Substitutions in an Antibody Fv Directed at a DUF3862 Domain-Containing Protein

The target is a DUF3862 domain-containing protein from Agathobaculum faecis.

Target sequence: MIIWLLWTSFSPFSSNIKDDGLVTLSEYNSIQNGMTYSEVIDIFGSDGENLSSVTIGDEQYHTEIYSWDGNGSLGANCNITFQGGKVVAKAQIGLE

Starting antibody Fv, heavy chain then light chain, each numbered sequentially from its first residue: VH: QVQLQQSRAELARPGASVKMSCKASGYNFKHWSIQWVKQRPGQALEWIGYISPRSGNTKNNQKFKDKATLTADKSSSTAYMQLSSLTSDDSAVYYCARRIYGFGYWGQGTTLTVSS VL: DIVLTQSPAILSVTPGDSVSLSCRASQSIGSHLHWYQQRSHESPRLLITYASKLLSGIPSRFSGNGSGTDFTLNINSVETEDFGMYFCQQIDLLITTFGGGTKLEIK

Predicted complex (target, then binder):
């Protein structure tokens, strides 16, 4: 339910299309568990950089971590962890 | 005014290689992957792969693993695809695209004709 | 390996008719399906994202629905500029699959 509200706020016709790809704190805070990578990059306005990728056992436990540069303090960034293609964790430092 | 401007049509002989380009403008090139798509005349779209300009990382459809080599030059905001060991099956239009809400922006296509 | 099957392959209609184009996924893809139009001698154009979200500038006679495995693109009152190819697409962990396409042609 909350994913739909946030997703419609970032619809394709918004000016976010010309975003410089730096993640804002507002964009980071809108990321919810269960979102897919596609939904995350459509909100952030950029692809992430893969930091790690591992599968232990079943594909549903396939785990990937992606990083984005952030808007804010020097070196601001965030990481999003996906398991089975869905957000399961996030972390940030310095985003504004 | 995002634009993806692709290089001119190519004519090549079997066994040769060609390298085509996709120049991006109107957005920050390094932050978005460039996708490559093949379309033979009257046929469906086939995904070839992508390149992340930020890292240089690529992923190819297994069908194109040994056929297509993807590179990018951040300083010129240009992505490249090299096709090797050409056969008549490689004759097609090749598109580049930027992924946003699916493939939101497409180049005009580069036509490759492979003939003896 | 996700396969998208579009039907029918060819759909012949008269302007003013309303039509539905089908796309079926070999396994559930949620709502992660996108629709494209390709007019003769043109690049594909994104019409609908995430199964049902119409892109800005696309006429409201286009709509999409479905989730899971069965998806539909609807065109109410087909206009002459609507003839061409229609493709569905899914993206799974950066891997893209296209359907085989439906040709919408004038009867």
């Amino acid at each position: 339910m909350i994913i739909w509200l946030l997703w419609t706020s970032f619809s394709p016709f918004s000016s976010n299309i010309k975003d410089d790809g730096l993640v804002t704190l507002s964009e980071y805070n809108s990321i919810q568990n269960g979102m897919t990578y596609s939904e995350v990059i459509d909100i952030f306005g950029s692809d992430g950089e893969n930091l790690s990728s591992v599968t232990i056992g079943d594909e549903q436990y396939h785990t990937e971590i992606y990083s984005w540069d952030g808007n804010g303090s020097l070196g601001a960034n965030c990481n999003i962890t996906f398991q089975g293609g869905k957000v399961v964790a996030k972390a940030q430092i310095g985003l504004e | 005014q995002v634009q993806l401007q692709q290089s001119r049509a190519e004519l090549a002989r079997p066994g040769a290689s060609v390298k085509m380009s996709c120049k991006a403008s109107g957005y920050n090139f390094k932050h978005w992957s460039i996708q490559w798509v093949k379309q033979r005349p009257g046929q469906a779209l086939e995904w070839i792969g992508y390149i992340s300009p930020r890292s240089g990382n690529t992923k190819n459809n297994q069908k194109f693993k040994d056929k297509a080599t993807l590179t990018a030059d951040k300083s010129s905001s240009t992505a490249y695809m090299q096709l090797s060991s050409l056969t008549s099956d490689d004759s097609a239009v090749y598109y580049c695209a930027r992924r946003i809400y699916g493939f939101g922006y497409w180049g005009q296509g580069t036509t490759l004709t492979v003939s003896s | 390996d996700i396969v998208l099957t579009q039907s029918p392959a060819i759909l012949s209609v008269t302007p003013g008719d309303s039509v539905s184009l089908s796309c079926r996924a070999s396994q559930s893809i949620g709502s992660h399906l996108h629709w494209y139009q390709q007019r003769s001698h043109e690049s594909p154009r994104l019409l609908i994202t995430y199964a049902s979200k119409l892109l800005s500038g696309i006429p409201s006679r286009f709509s999409g629905n479905g989730s899971g495995t069965d998806f539909t693109l609807n065109i109410n009152s087909v206009e002459t500029e609507d003839f061409g190819m229609y493709f569905c697409q899914q993206i799974d962990l950066l891997i893209t699959t296209f359907g085989g396409g439906t040709k919408l042609e004038i009867k």

Every structure and every binding outcome described here was computed from predicted models; nothing was measured in a laboratory.

The first candidate combined heavy-chain Tyr101Ile + light-chain Tyr50Phe + light-chain Lys53Arg. It was predicted to bind worse than the starting design, which was kept. In the start, heavy-chain Tyr101, in CDR-H3, packed against target Pro12 and Asp42 and hydrogen-bonded to the backbone of Asp42. Light-chain Tyr50, in CDR-L2, hydrogen-bonded to Asp42 and to the backbone of Ser38 and Glu39, while light-chain Lys53 lay against Trp7. The model could not place the new side chains reliably. Ile and Phe both lack the tyrosine hydroxyl, so lost hydrogen bonding may have contributed.

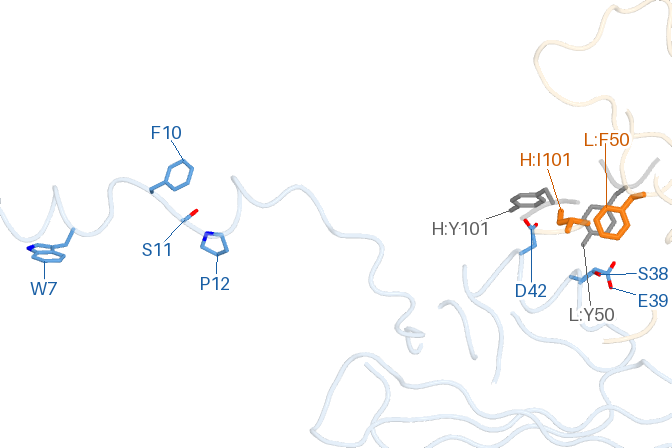
Heavy-chain Tyr101Ile and light-chain Tyr50Phe, with the old side chains gray, the new ones orange and target residues, including Trp7, Pro12, Ser38, Glu39 and Asp42, blue. Only one of the repeated predictions is pictured each time, with dashes for its possible hydrogen bonds; some don't hold up in repeat predictions, and the text doesn't count them.

The next candidate carried heavy-chain Arg54His + light-chain Leu55Asp. The pair was predicted to be strongly harmful, and the starting design stayed in place. Heavy-chain Arg54, in CDR-H2, had formed a salt bridge with target Asp69; light-chain Leu55, in CDR-L2, had only grazed Pro12. No dependable contacts could be read for the replacements. Histidine is usually less positively charged than arginine, which may have weakened the pairing with Asp69.

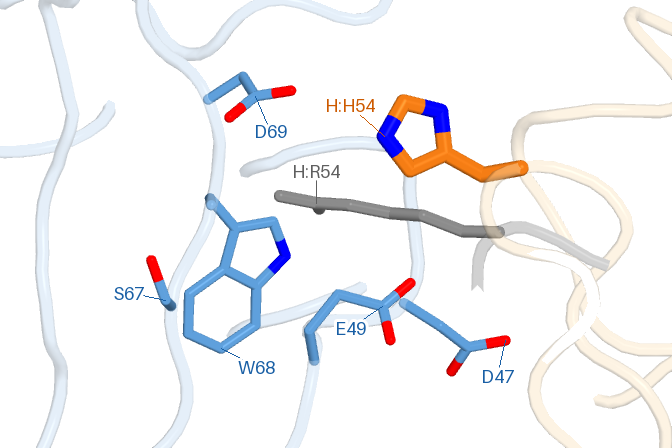
Heavy-chain Arg54His near target Asp47, Glu49 and Asp69.

Heavy-chain Arg99Lys + heavy-chain Tyr101Arg + light-chain Lys53Arg came next. This candidate was predicted to bind far worse than the best design so far, still the start. Heavy-chain Arg99, in CDR-H3, had hydrogen-bonded to target Ser38 and packed on Ile41, beside the Tyr101 contacts already described. The new interface was again too uncertain to read. One plausible cost was the aromatic ring at position 101, which arginine does not supply, but the three substitutions cannot be separated.

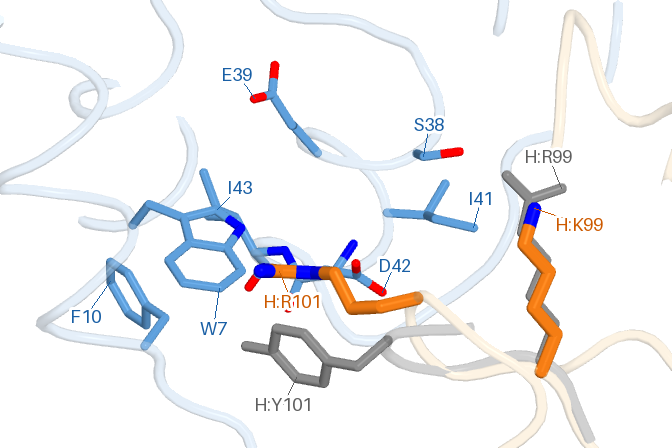
Heavy-chain Tyr101Arg and Arg99Lys, with the variant laid onto the earlier design's pose, near target Trp7, Ser38, Ile41 and Asp42.

Four substitutions were then made together: heavy-chain His31Gly + heavy-chain Ile100Arg + light-chain Gly30Asp + light-chain Asp92Phe. The candidate was predicted to bind better, and all four were carried forward. In CDR-H1, Gly31 gave up the histidine side chain's contacts with target Asp20, Gly21 and Ser46 but kept the backbone pairing with Asp47. In CDR-H3, Ile100 had packed on Ile17; Arg100 lay loosely among Ile17, Lys18, Asp19, Asp42 and Gly45. In the light chain, Asp30 (CDR-L1) gained a salt bridge with Lys86, and Phe92 (CDR-L3) lightly touched Thr36 and Lys86. A positive charge at heavy-chain position 100, near two target aspartates, may have helped, though no single substitution was isolated.

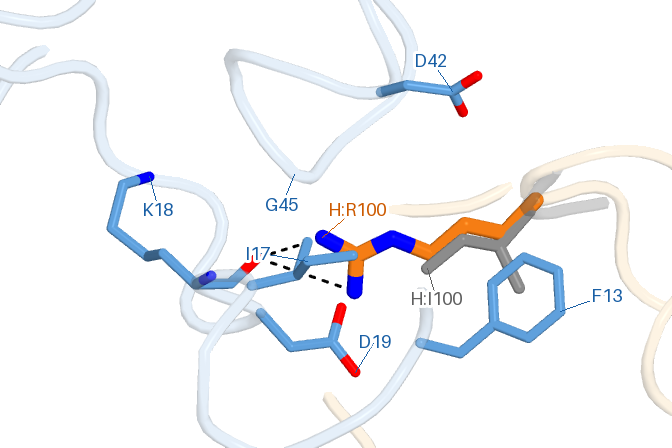
Heavy-chain Ile100Arg near target Ile17, Asp19, Asp42 and Gly45.

From this new best came heavy-chain Arg100Lys + heavy-chain Tyr101Arg + light-chain His32Asn + light-chain Phe92Glu. It was predicted to bind far worse, and none of the four was kept. Tyr101 had been packing on target Phe13 and Asp42, with its backbone hydrogen-bonded to Asp42. Light-chain His32, in CDR-L1, had hydrogen-bonded to Thr36 and packed on Thr36 and Glu39. The model offered no trustworthy replacement contacts. Losing the aromatic side chain beside Phe13 is one possible factor.

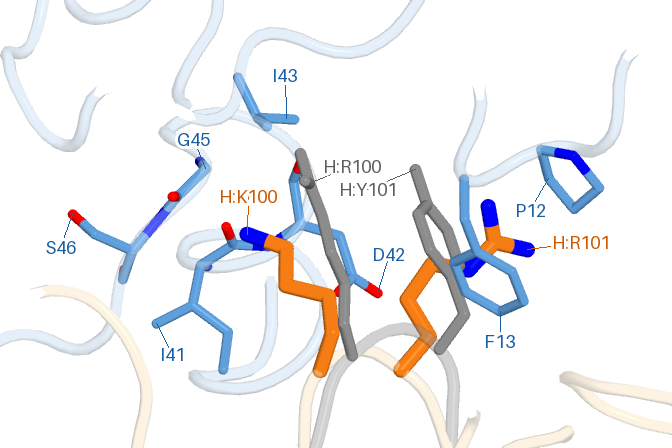
Heavy-chain Arg100Lys and Tyr101Arg, with the variant laid onto the earlier design's pose, near target Phe13, Ile41, Asp42 and Gly45.

The following candidate tested light-chain Asp30Gly + light-chain His32Val + light-chain Leu55Ile. Together they were predicted to be harmless, with binding about the same, and the best design so far was left unchanged. Gly30 lost the salt bridge with target Lys86, and Val32 lost the hydrogen bond to Thr36 while still packing on it. Ile55 packed on Pro12 as well as Phe13. Elsewhere, heavy-chain Asn57 gained a hydrogen bond to Glu49, while the backbone hydrogen bond from light-chain Ile91 to Ser38 disappeared. Gains and losses may simply have offset one another.

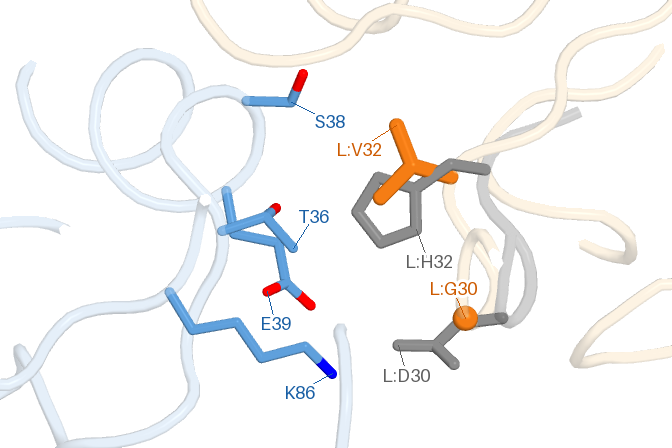
Light-chain His32Val and Asp30Gly near target Thr36, Ser38, Glu39 and Lys86.

Heavy-chain Ser55Asn + light-chain Ile91Leu followed. The candidate was predicted to bind better, so both substitutions joined the best design so far. Yet little changed at either position: heavy-chain residue 55, in CDR-H2, still made only slight contact with target Glu49, and light-chain residue 91, in CDR-L3, kept its backbone hydrogen bond to Ser38. Heavy-chain Arg100 now packed on Gly45. These contacts do not clearly explain the improvement.

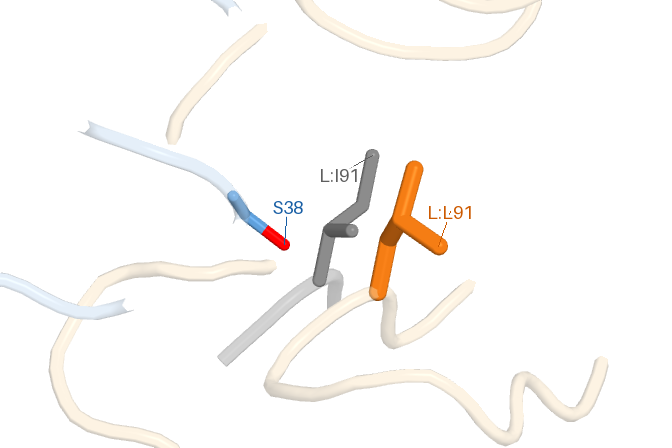
Light-chain Ile91Leu near target Ser38.

Heavy-chain Lys30Thr + light-chain His32Asp made the next candidate. It was predicted to bind worse and was not carried forward. Asp32 hydrogen-bonded to target Thr36 and Ser38, replacing histidine's contacts with Thr36 and Glu39. Heavy-chain residue 30, in CDR-H1, touched nothing before or after, while Arg100 lost its hydrogen bond to the backbone of Ile43 and its packing on Gly45. Removing a positive charge opposite an acidic target surface may have hurt even without direct contact, but the pair leaves this unresolved.

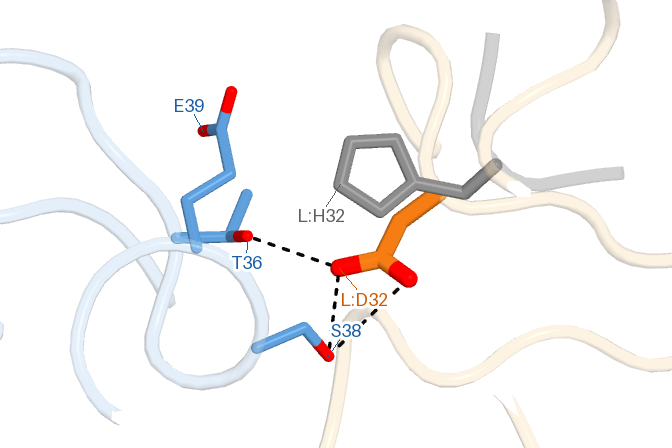
Light-chain His32Asp near target Thr36, Ser38 and Glu39.

Next came heavy-chain Arg54Lys + heavy-chain Arg100Val + heavy-chain Tyr101Gly. The combination was predicted to be severely harmful, and the earlier design was retained. Lys54 formed a salt bridge with target Asp69, where Arg54 had been packing on Glu49. In CDR-H3, however, Val100 lost arginine's hydrogen bonds to the backbone of Asp42 and Ile43, and Gly101 kept only its own backbone hydrogen bond to Asp42, without tyrosine's packing on Trp7. The whole binder also shifted position. The loss of two large CDR-H3 side chains probably outweighed the new salt bridge.

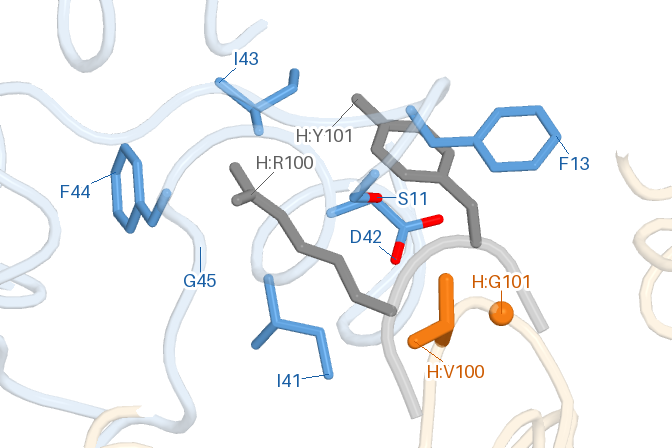
Heavy-chain Arg100Val and Tyr101Gly near target Phe13, Asp42, Ile43 and Gly45.

Another candidate joined heavy-chain Tyr101Asn + light-chain Lys53Val + light-chain Leu93Phe + light-chain Leu94Phe. It was predicted to bind far worse, leaving the best design so far as it was. Asn101 hydrogen-bonded to target Asp42 but lost the packing on Trp7 and the backbone hydrogen bond. Val53 no longer reached Trp4. In CDR-L3, Phe93 packed on Gly84, and Phe94 left Tyr37 for a group including His62, Tyr66 and Phe82. The binder moved, and Arg100 lost its contacts with Asp42. Asparagine's small, nonaromatic side chain may have been a poor substitute for Tyr101, even with added aromatic packing elsewhere.

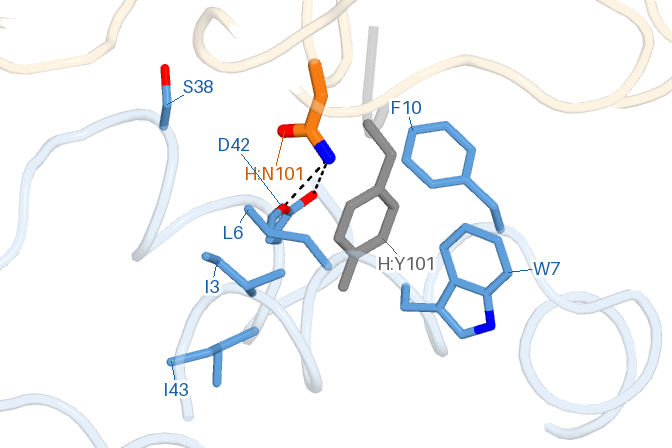
Heavy-chain Tyr101Asn near target Trp7, Phe10, Ser38 and Asp42.

Heavy-chain Arg54Lys + light-chain Ser31Arg + light-chain His32Asp were then combined. The candidate was predicted to bind better, and all three were carried forward. Lys54 again paired with target Asp69, and neighboring Asn55 gained a hydrogen bond to Glu49. Asp32 hydrogen-bonded to Thr36 and Ser38, whereas Arg31, in CDR-L1, made no lasting contact. There were losses too, including Tyr101's packing on Trp7. The attraction between Lys54 and Asp69 may have contributed, although both Lys54 and Asp32 had also appeared in losing combinations.

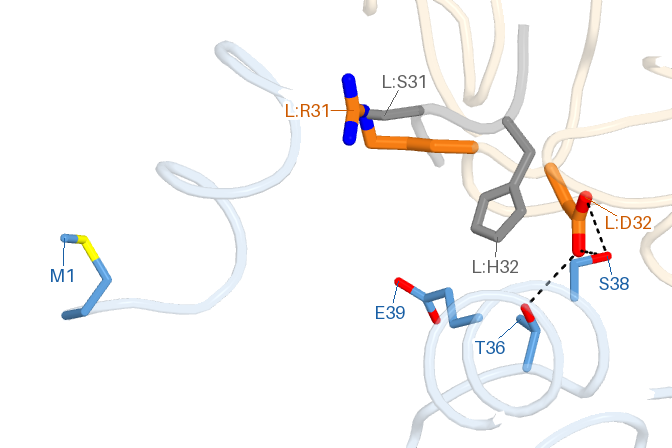
Light-chain His32Asp and Ser31Arg near target Thr36, Ser38 and Glu39.

The next set was heavy-chain Ser33Phe + light-chain Leu93Thr + light-chain Ile95Arg. Once more the candidate was predicted to bind better, and the three substitutions were adopted. Phe33, in CDR-H1, kept the backbone hydrogen bond to target Asp47 and added packing on that residue. Neither light-chain position, both in CDR-L3, touched the target before or after. Heavy-chain Tyr101 gained packing on Phe13, while Arg99 lost its packing on Tyr37. The larger side chain at position 33 may have helped by covering more surface.

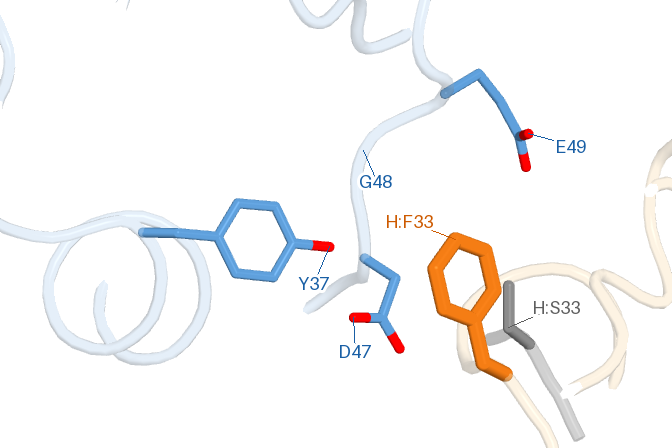
Heavy-chain Ser33Phe near target Tyr37, Asp47, Gly48 and Glu49.

Heavy-chain Tyr27Asp + heavy-chain Tyr101Leu + light-chain Phe92Val came after that. This candidate was predicted to bind far worse, and nothing was carried forward. Leu101 still packed on target Asp42 but lost Trp7, Phe13 and the backbone hydrogen bond. Val92 gave up phenylalanine's packing on Thr36 and Lys86, and Asp27, in CDR-H1, lost a slight contact with Asp19. The binder shifted as well. Leucine is greasy but not aromatic, which may be why it did not hold the contacts made by Tyr101.

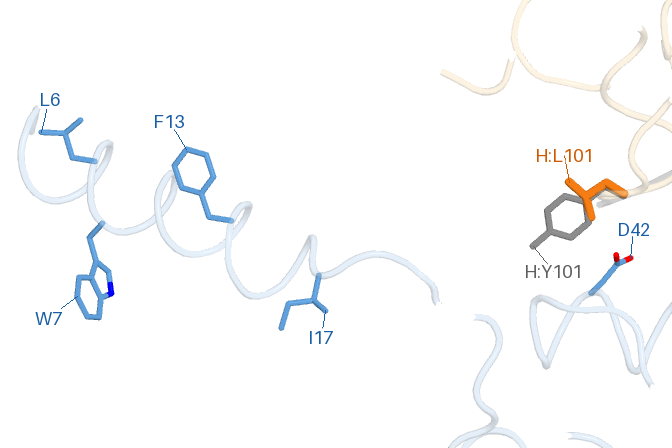
Heavy-chain Tyr101Leu near target Trp7, Phe13, Ile17 and Asp42.

In another candidate, heavy-chain Lys54His was joined by light-chain Tyr50Asn + light-chain Leu54Met. The trio was predicted to be harmful, and the best design so far stood. His54 still packed on target Glu49 but lost the salt bridge with Asp69. Asn50 kept only faint contact with Ser38 and Asp42, in place of tyrosine's hydrogen bonds and packing. Light-chain residue 54, in CDR-L2, made no steady contact in either form. Asparagine's smaller side chain may have been unable to replace tyrosine's broad contact.

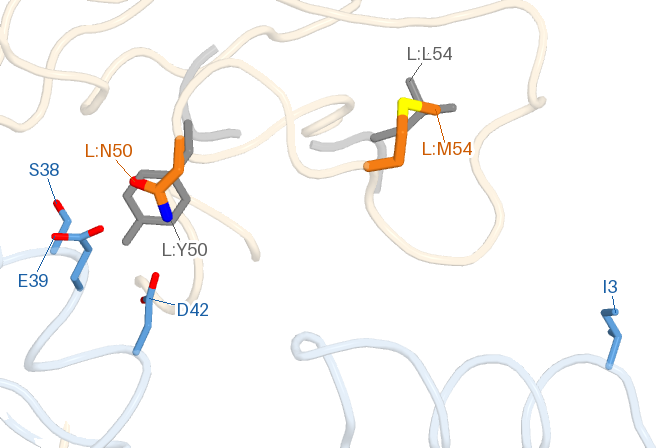
Light-chain Tyr50Asn and Leu54Met near target Ser38, Glu39 and Asp42.

Heavy-chain Tyr27Leu + heavy-chain Asn55Val + heavy-chain Tyr101Phe + light-chain Leu91Phe were tried together. They were predicted to bind far worse, and the earlier design was kept. Phe101 held its packing on target Trp7 and Asp42 and its backbone hydrogen bond, but exchanged Phe13 for Phe10, Ser11 and Pro12. Val55 packed on Glu49 without the hydrogen bond made by Asn55. Leu27 and Phe91 largely preserved the earlier contacts. Valine's nonpolar side chain cannot hydrogen-bond to Glu49, but that alone hardly explains so large a drop.

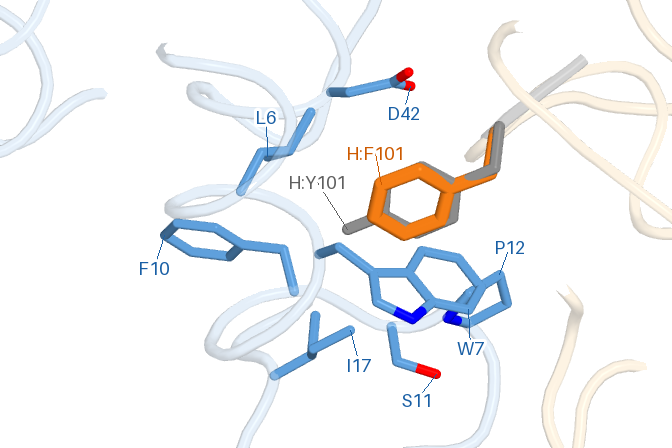
Heavy-chain Tyr101Phe near target Trp7, Phe10, Pro12 and Asp42.

The best design overall was therefore the one completed by heavy-chain Ser33Phe + light-chain Leu93Thr + light-chain Ile95Arg. It was predicted to bind far better than the start.

Final antibody Fv, heavy chain then light chain: VH: QVQLQQSRAELARPGASVKMSCKASGYNFKGWFIQWVKQRPGQALEWIGYISPKNGNTKNNQKFKDKATLTADKSSSTAYMQLSSLTSDDSAVYYCARRRYGFGYWGQGTTLTVSS VL: DIVLTQSPAILSVTPGDSVSLSCRASQSIDRDLHWYQQRSHESPRLLITYASKLLSGIPSRFSGNGSGTDFTLNINSVETEDFGMYFCQQLFTLRTTFGGGTKLEIK

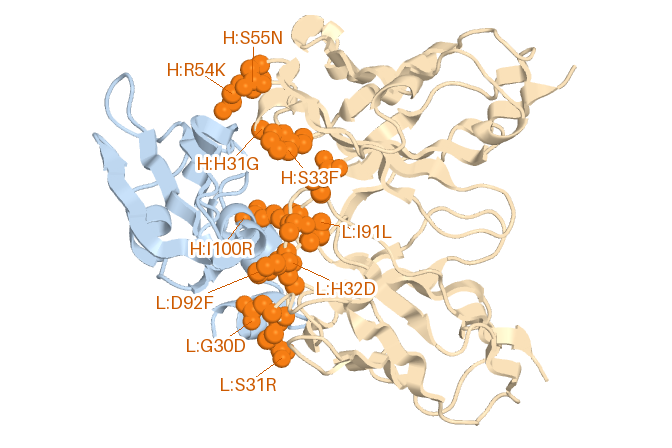
The whole final complex, with the target pale blue, the binder pale orange and the side chains that differ from the start shown as orange spheres.

For this target, the predictions favor a tyrosine at heavy-chain position 101, packed on target Trp7, Phe13 and Asp42. Every replacement tried there fell in a losing candidate, though always alongside other substitutions. They also favor light-chain Tyr50, which combines packing with hydrogen bonds around Ser38, Glu39 and Asp42; Phe and Asn both appeared in weaker candidates. At heavy-chain position 54, a firmly positive side chain suits Asp69: Lys and Arg both served in leading designs, whereas His appeared only in losing ones. Arg at heavy-chain position 100 suits the surroundings of Asp42, but its replacements were always tested together with a change at Tyr101. Heavy-chain Phe33 and Asn55 add contacts with Asp47 and Glu49, respectively. In the light chain, the predictions favor an aromatic Phe92 beside Thr36 and Lys86, while positions 30 and 32 look more tolerant. The choices to avoid are small or nonaromatic side chains at heavy-chain position 101, loss of the tyrosine at light-chain position 50, and loss of positive charge opposite Asp69.